The starting design is a nanobody that lies mainly across the strands of its target, the bacterial large ribosomal subunit protein bL17.

Target sequence: MYHYKLGRRKDHREAMLRNLVTSLLKEGKIITTEARGKSAKAVAEKLITLAKNDTLHNRRQALAYLYEENVVRKLFKEIGPKYADRPGGYTRIVKIGPRRGDGAMMVLVELL

Starting nanobody: QVQLVESGGGLVQPGGSLRLSCAASGIIFDISVAGWYRQAPGKQRELVARSITGQTPEYADSVKGRFTISRDNDKSTVYLQMNSLKPEDTAVYYCNILAPLLGEDGERSSWGQGTQVTVSS

A model of the two together, with the target as the first chain:
Amino acid sequence: MYHYKLGRRKDHREAMLRNLVTSLLKEGKIITTEARGKSAKAVAEKLITLAKNDTLHNRRQALAYLYEENVVRKLFKEIGPKYADRPGGYTRIVKIGPRRGDGAMMVLVELL
Amino acid sequence: QVQLVESGGGLVQPGGSLRLSCAASGIIFDISVAGWYRQAPGKQRELVARSITGQTPEYADSVKGRFTISRDNDKSTVYLQMNSLKPEDTAVYYCNILAPLLGEDGERSSWGQGTQVTVSS
Repeated sequence: MYHYKLGRRKDHREAMLRNLVTSLLKEGKIITTEARGKSAKAVAEKLITLAKNDTLHNRRQALAYLYEENVVRKLFKEIGPKYADRPGGYTRIVKIGPRRGDGAMMVLVELL
Repeated sequence: QVQLVESGGGLVQPGGSLRLSCAASGIIFDISVAGWYRQAPGKQRELVARSITGQTPEYADSVKGRFTISRDNDKSTVYLQMNSLKPEDTAVYYCNILAPLLGEDGERSSWGQGTQVTVSS
């Protein structure tokens, strides 16, 4: 029963993370909470590294995670190649400030 | 729904000035990344100036000292004051704002329709 409630919260957080990563790769930048931003940065960088090698297997892995096929195409055709010679660090996080209401620290995450 | 309305473009002589405005609705403007981009025919869109809440503004080298980005949070509007205009500044200027949505969880990067700036005799 407690695990069931936590599982539902985990599913909601995972869906939100997938949306954030899809948006980051689609638009090149997102604004979110600092914790979500760090998670989105980590996942996006793994997907960019995956996309340096354009294979059917790797495209299927990205399609299973990202919500939009056009973002997967962009990832493999534009984003991966852009960073082919970069050894890492494809994104940055910039602190913006606390949002009204709960005071959560908001960050910009953007592709370099 | 997010809407961005750009204005202030036009035809101006070299050395002249223009002030571009981009009024936003549907977003939490005071937590935002707002920027002006420009695109000349046959060229890629380039960043001109960027205002990140809580940060010092960023400028392209070609416009430093001549252009100033500013905000009016009460009007949810970002401005670009363009002074000492040169023919090379001729382009369509676009506003881009990334911000959390008003009244819901989420954020959006939105573009204006563009406003033409032409600098010629």

Residues are numbered sequentially along each chain, without an antibody numbering scheme. All structures and outcomes here are computed predictions, untested by experiment.

In CDR1, the binder's D30 forms a salt bridge with target R100, its I31 rests on target I96 and M106, and its V33 meets target L108. In CDR2, R50 and E58 pair with target E110 and R92 respectively, while T53 and Q55 lie along the target strand from V94 to I96. In CDR3, N96 hydrogen-bonds to target K29, L98 covers target K29, I30 and I31, and P100 and E107 also lean on the target's I31. Every change below is made in the binder, and the starting design is the initial running best.

Is R50→E/N96→F predicted to compromise binding relative to the running best? Yes, it is. R50 in CDR2 pairs with target E110, despite sitting near the like-charged target R92, and N96 in CDR3 hydrogen-bonds to target K29. Glutamate may repel E110, and phenylalanine cannot make that hydrogen bond. The mutant has no reliable placement, and either change could be responsible.

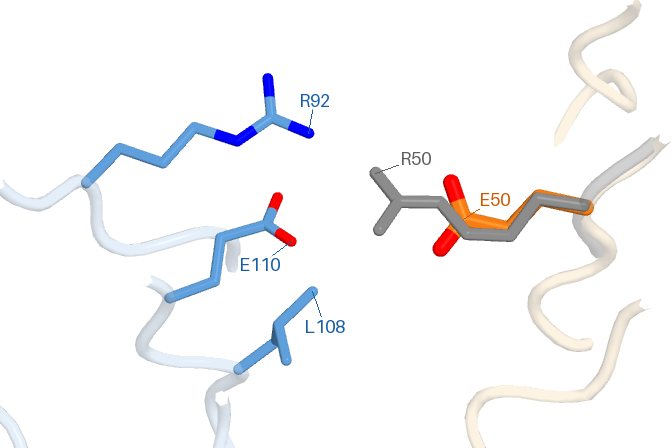
R50→E is overlaid on the earlier pose near target R92, L108 and E110, with the old side chain gray, the new one orange and target residues blue. Only one of the repeated predictions is pictured each time, with dashes for its possible hydrogen bonds; only those that persist from model to model count as bonds in the text.

Does I28→V/L98→R raise, lower or preserve predicted binding? It lowers it sharply. I28 in CDR1 has no lasting contact, whereas L98 covers target K29, I30 and I31. The mutant's position is uncertain, but a positive charge on this largely nonpolar patch, beside a lysine, is the likelier cause.

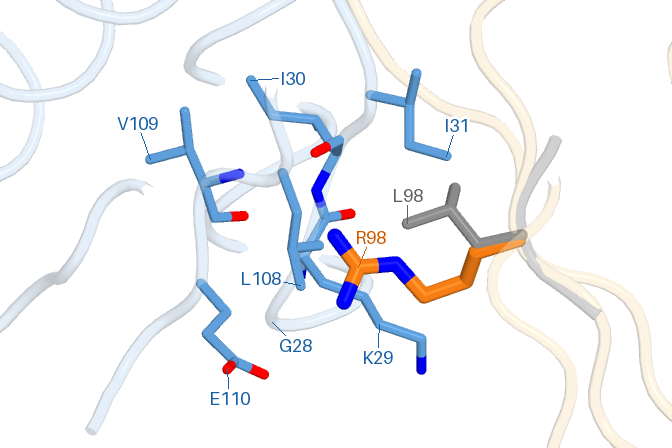
L98→R is overlaid on the earlier pose near target K29, I30, I31 and L108.

How would I28→F/D30→N/S109→R change the modelled interaction? It would weaken it. Asparagine gives up D30's salt bridge to target R100, and arginine replaces a CDR3 serine that only grazes target E27 and K29. Phenylalanine adds bulk at a position without steady contact. The lost charge pairing may matter, though no dependable pose emerges to separate these effects.

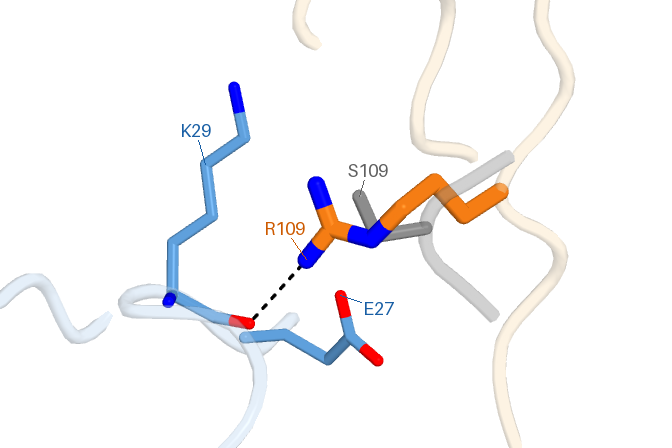
S109→R is shown with target E27 and K29.

Does the S32→Y mutant enhance predicted binding? No, it reduces it greatly. S32 in CDR1 only brushes the target's I31, and with tyrosine there the binder has no clear placement. Since this change stands alone, it suggests that a lightly touching residue can still have little room to grow.

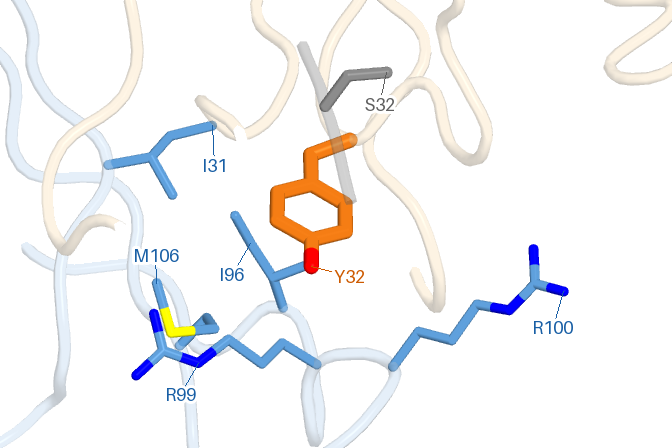
S32→Y is shown with target I31, I96, R99, R100 and M106.

Is S32→Q expected to compromise binding? Yes, severely. Glutamine is polar like serine and more flexible than tyrosine, yet the light touch on target I31 again gives way to an uncertain pose. Size therefore looks a better explanation than aromatic character.

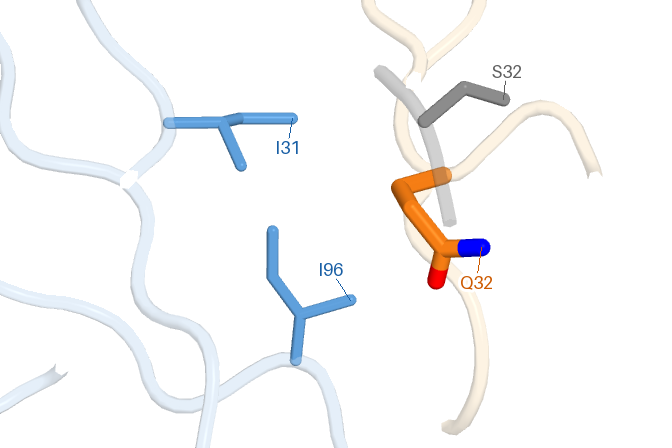
S32→Q is overlaid on the earlier pose near target I31 and I96.

Indicate whether N96→R raises, lowers or preserves predicted binding. It lowers it. Asparagine accepts a hydrogen bond from target K29, whereas arginine is a donor and shares the lysine's charge. Repulsion is a reasonable inference, although the mutant cannot be placed well enough to show it.

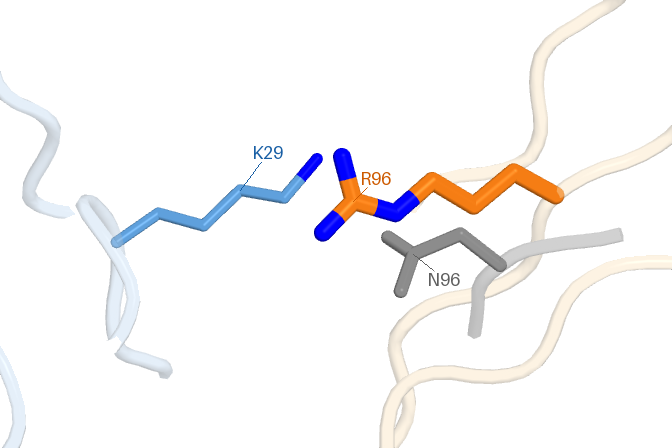
N96→R is shown with target K29.

What would R50→L/I52→F do to the modelled interaction? It would weaken it greatly. Leucine removes the charge conflict with target R92, but also the salt bridge to target E110. Phenylalanine enlarges a CDR2 residue that just reaches target I96 and L108. The binder finds no settled position, perhaps through lost pairing, crowding or both.

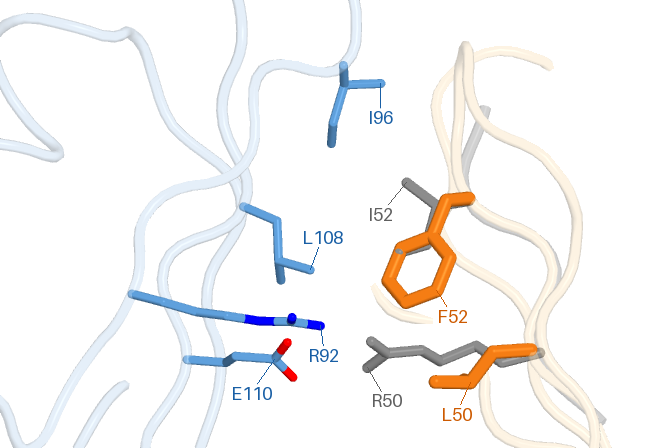
R50→L/I52→F is overlaid on the earlier pose near target R92, I96, L108 and E110.

Does D30→R/I31→F/P100→S enhance predicted binding? No, it reduces it. Arginine reverses the charge facing target R100, and phenylalanine reshapes the contact with target I96 and M106. Serine replaces a proline that rests on target I31 and may stiffen CDR3. The resulting pose is unreliable, and any of these changes could contribute.

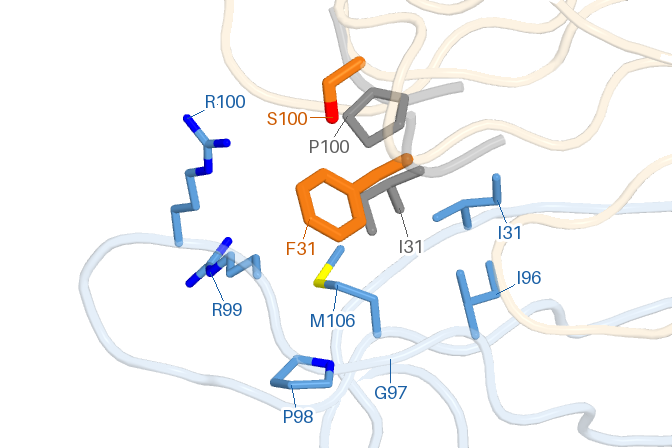
I31→F and P100→S are shown with target I31, I96, R100 and M106.

Does R50→D/T53→Y compromise binding in the model? Yes, heavily. Aspartate puts an acid where arginine pairs with the acidic target E110, and tyrosine puts a large ring where a compact CDR2 threonine meets target I96. With no trustworthy pose, repulsion and crowding both remain possible.

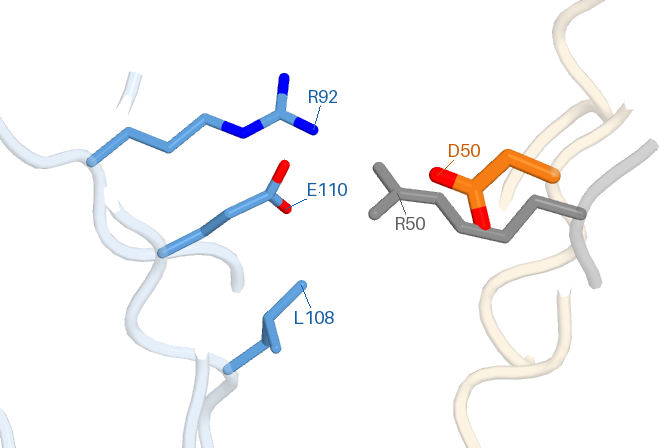
R50→D is shown with target R92, L108 and E110.

Is I31→F/E107→D predicted to raise, lower or preserve binding? It is predicted to lower it. The binder's I31 fits against target I96 and M106, where a flat ring may sit less well. Aspartate shortens the CDR3 side chain lying on the target's I31 but keeps its charge. Neither new residue can be located with confidence.

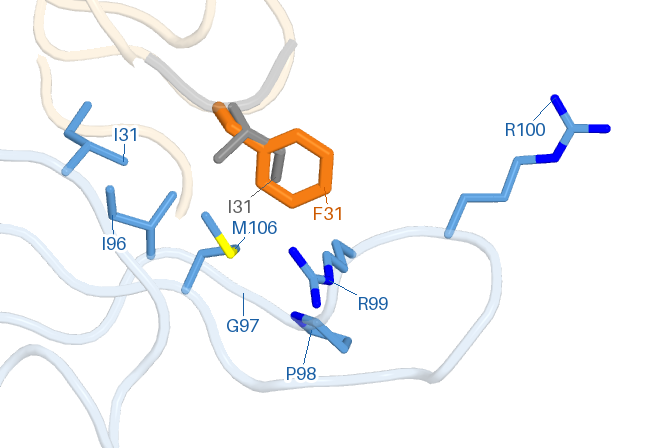
The binder's I31→F is shown with target I31, I96, R100 and M106.

How would D30→S/I31→W change the predicted interaction? It would weaken it. Serine cannot keep the salt bridge to target R100, tryptophan brings still more bulk toward target I96 and M106, and the docking is uncertain. Ring side chains at binder position 31 have repeatedly accompanied losses, though always alongside other changes.

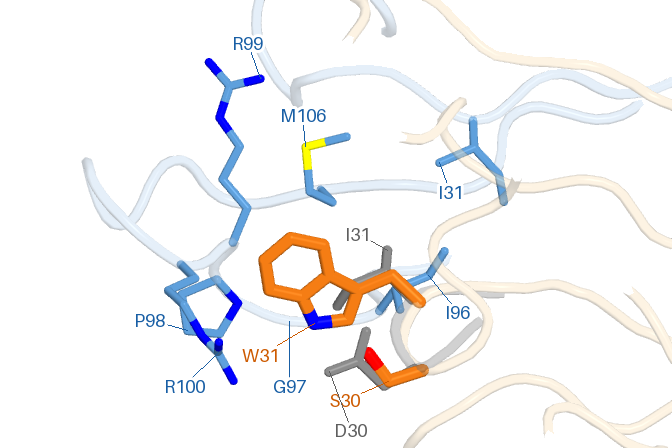
The binder's I31→W and D30→S are shown with target I96, R99, R100 and M106.

Does the R50→M/N96→Q/P100→W mutant enhance modelled binding? No, it reduces it greatly. Methionine has no charge to offer target E110, glutamine lengthens the amide that bonds to target K29, and tryptophan is much larger than the proline on target I31. No convincing pose results. Losing the E110 salt bridge is a plausible thread through all the R50 mutants, but none isolates it.

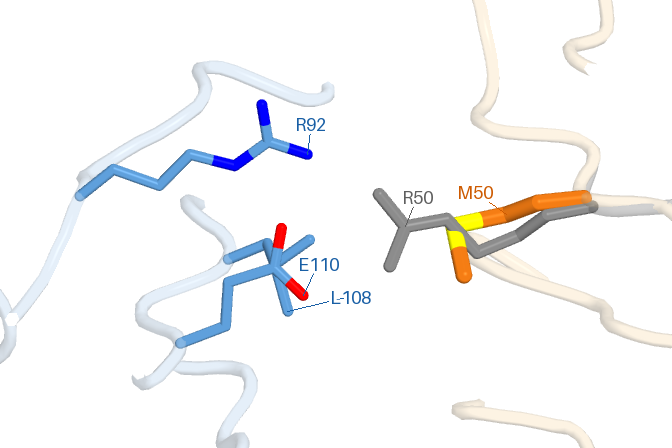
R50→M is overlaid on the earlier pose near target R92, L108 and E110.

Is S32→R/G54→K/Q55→R expected to compromise binding? Yes, severely. S32 and G54 only skim target I31 and I96 respectively, while Q55 lies on target V94 and hydrogen-bonds to the backbone of target K95. The mutant has no clear placement. Long, positive side chains probably suit this lysine- and arginine-rich region poorly, and enlarging S32 is already costly by itself.

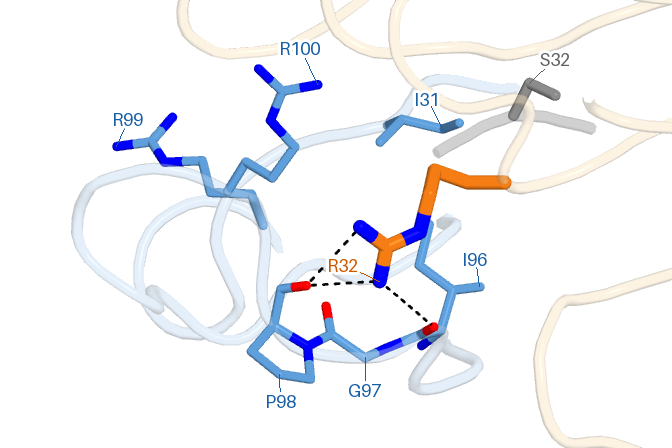
S32→R is shown with target I31, I96, R99 and R100.

Indicate whether E107→S raises, lowers or preserves predicted binding. It raises it greatly. Glutamate simply lies against the target's I31, whereas serine keeps that contact and adds a hydrogen bond to the same residue's backbone. A small, neutral hydroxyl probably suits this strand because it can bond without holding a charge against a nonpolar surface, as both glutamate and aspartate would. This mutant becomes the running best.

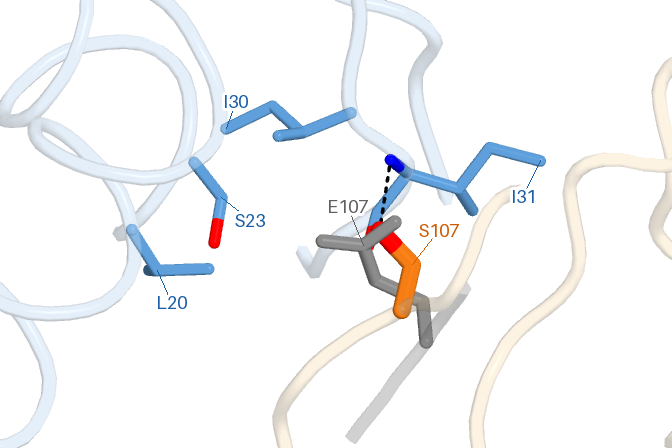
E107→S is shown with target L20, S23, I30 and I31.

How would L102→P/E104→D/S109→L change the modelled interaction? It would strengthen it. All lie in CDR3. Where serine only grazes target E27 and K29, leucine packs against them, probably using the nonpolar stems of their side chains. D104 now lightly reaches target M16, while P102, like the leucine before it, has no steady contact.

The binder's unchanged D105 also gains a backbone hydrogen bond to target T32 and a salt bridge to target R99, although N96 loses its hydrogen bond to target K29. The loop may have settled differently, and no single change can take the credit. All are carried into the new running best.

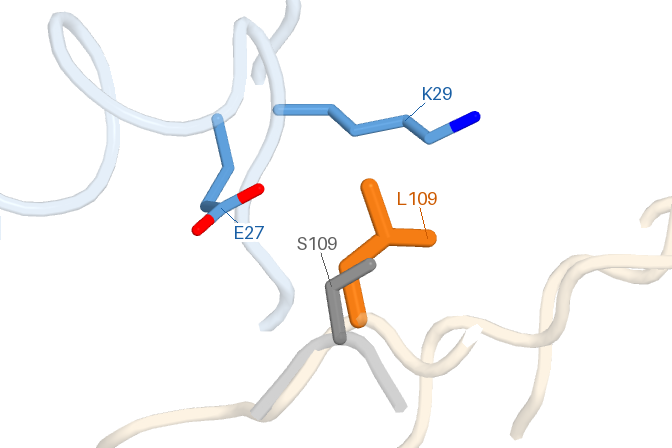
S109→L is shown with target E27 and K29.

Does N96→Y/G103→D enhance predicted binding? Yes, it does. N96 by now hardly reaches target K29, and tyrosine packs against it, plausibly laying its ring along the lysine's carbon chain. Position 103 in CDR3 has no steady contact before or after. Elsewhere, the binder's I52 settles onto target I96, its R50 is no longer close to the like-charged target K29, and its E58 loses the salt bridge to target R92.

Tyrosine is the more visible contributor, but it is not tested alone. The earlier loss with phenylalanine here comes with R50→E, so it does not rule out a ring. Both changes join the running best.

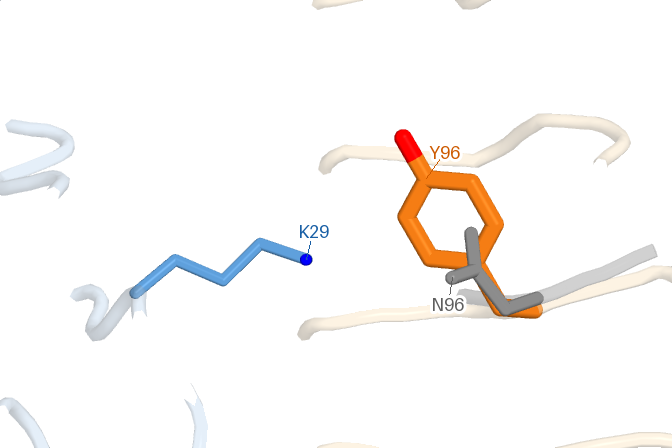
N96→Y is shown with target K29.

Is V33→S/L98→Y/G106→V predicted to compromise binding relative to the running best? Yes, severely. Serine takes away V33's nonpolar contact with target L108, and tyrosine enlarges the residue covering target K29, I30 and I31. Valine adds a side chain where CDR3 passes lightly over target M16, L20 and I31. The pose becomes unreliable, possibly from lost packing combined with crowding.

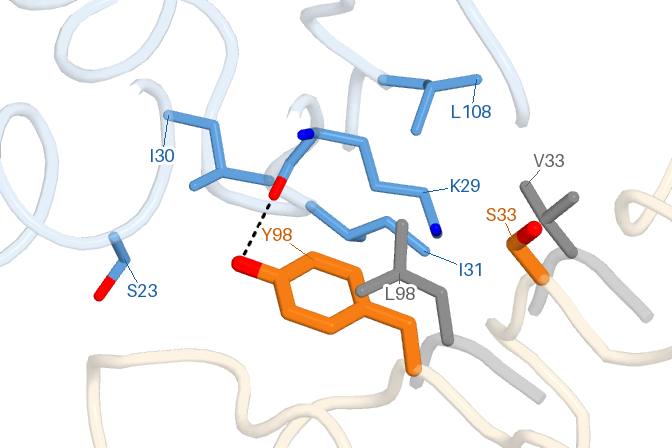
L98→Y and V33→S are shown with target K29, I30, I31 and L108.

Does Q55→E/Y96→R/L98→I raise, lower or preserve predicted binding? It lowers it sharply. Glutamate lacks the amide with which Q55 can donate a hydrogen bond to the backbone of target K95. Arginine trades the ring on target K29 for a like charge, and isoleucine shifts the branching of the side chain over target K29, I30 and I31. The mutant cannot be placed reliably, and the contributions cannot be separated.

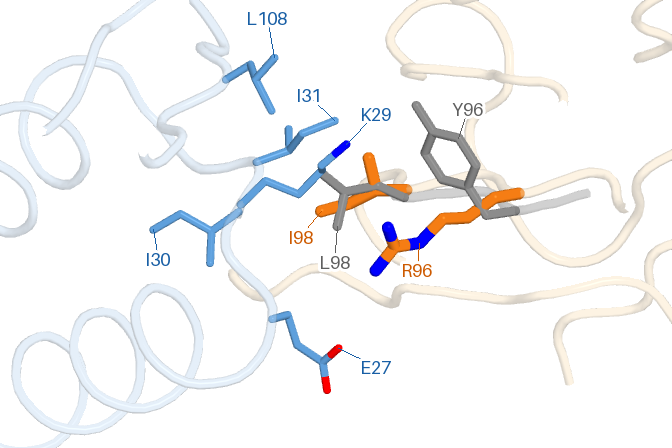
L98→I and Y96→R are shown with target E27, K29, I30, I31 and L108.

The best design overall carries N96→Y/L102→P/G103→D/E104→D/E107→S/S109→L, all in CDR3. It is predicted to bind far better than the start, with a confidently modelled interface.

Final nanobody: QVQLVESGGGLVQPGGSLRLSCAASGIIFDISVAGWYRQAPGKQRELVARSITGQTPEYADSVKGRFTISRDNDKSTVYLQMNSLKPEDTAVYYCYILAPLPDDDGSRLSWGQGTQVTVSS

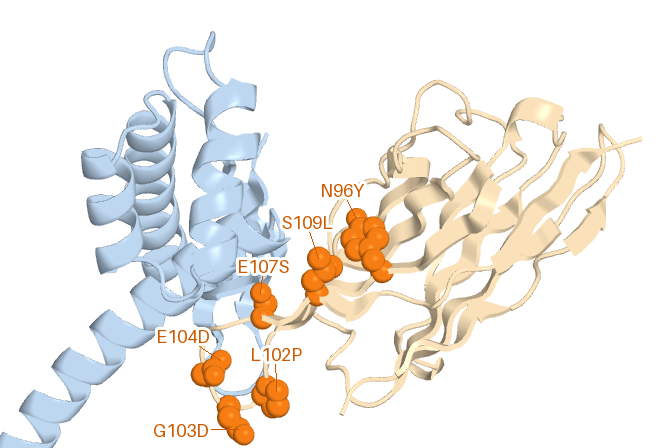
The whole final complex is shown with the target pale blue, the binder pale orange and the side chains that differ from the start as orange spheres.

The predictions favor a binder that covers the target's nonpolar strand surfaces with modestly sized side chains. Binder I31, I52 and T53 meet target I96, V33 meets target L108, and L98 and P100 lie over target I31. The clearest single gain is a small hydroxyl at binder position 107, bonding to the backbone of target I31. Target K29 appears to suit uncharged packing partners, supplied by Y96, L98 and L109.

Around this core, the predictions favor complementary polar groups. Binder D30 pairs with target R100, D105 with target R36 and R99, and R50 with target E110, while Q55 bonds to the backbone of target K95 and D104 rests on target M16.

The best-supported things to avoid are a larger side chain at binder position 32 and arginine at position 96. Rings at binder position 31 and replacements of D30, R50 or L98 also accompany weaker predicted binding, though only ever in combination with other changes.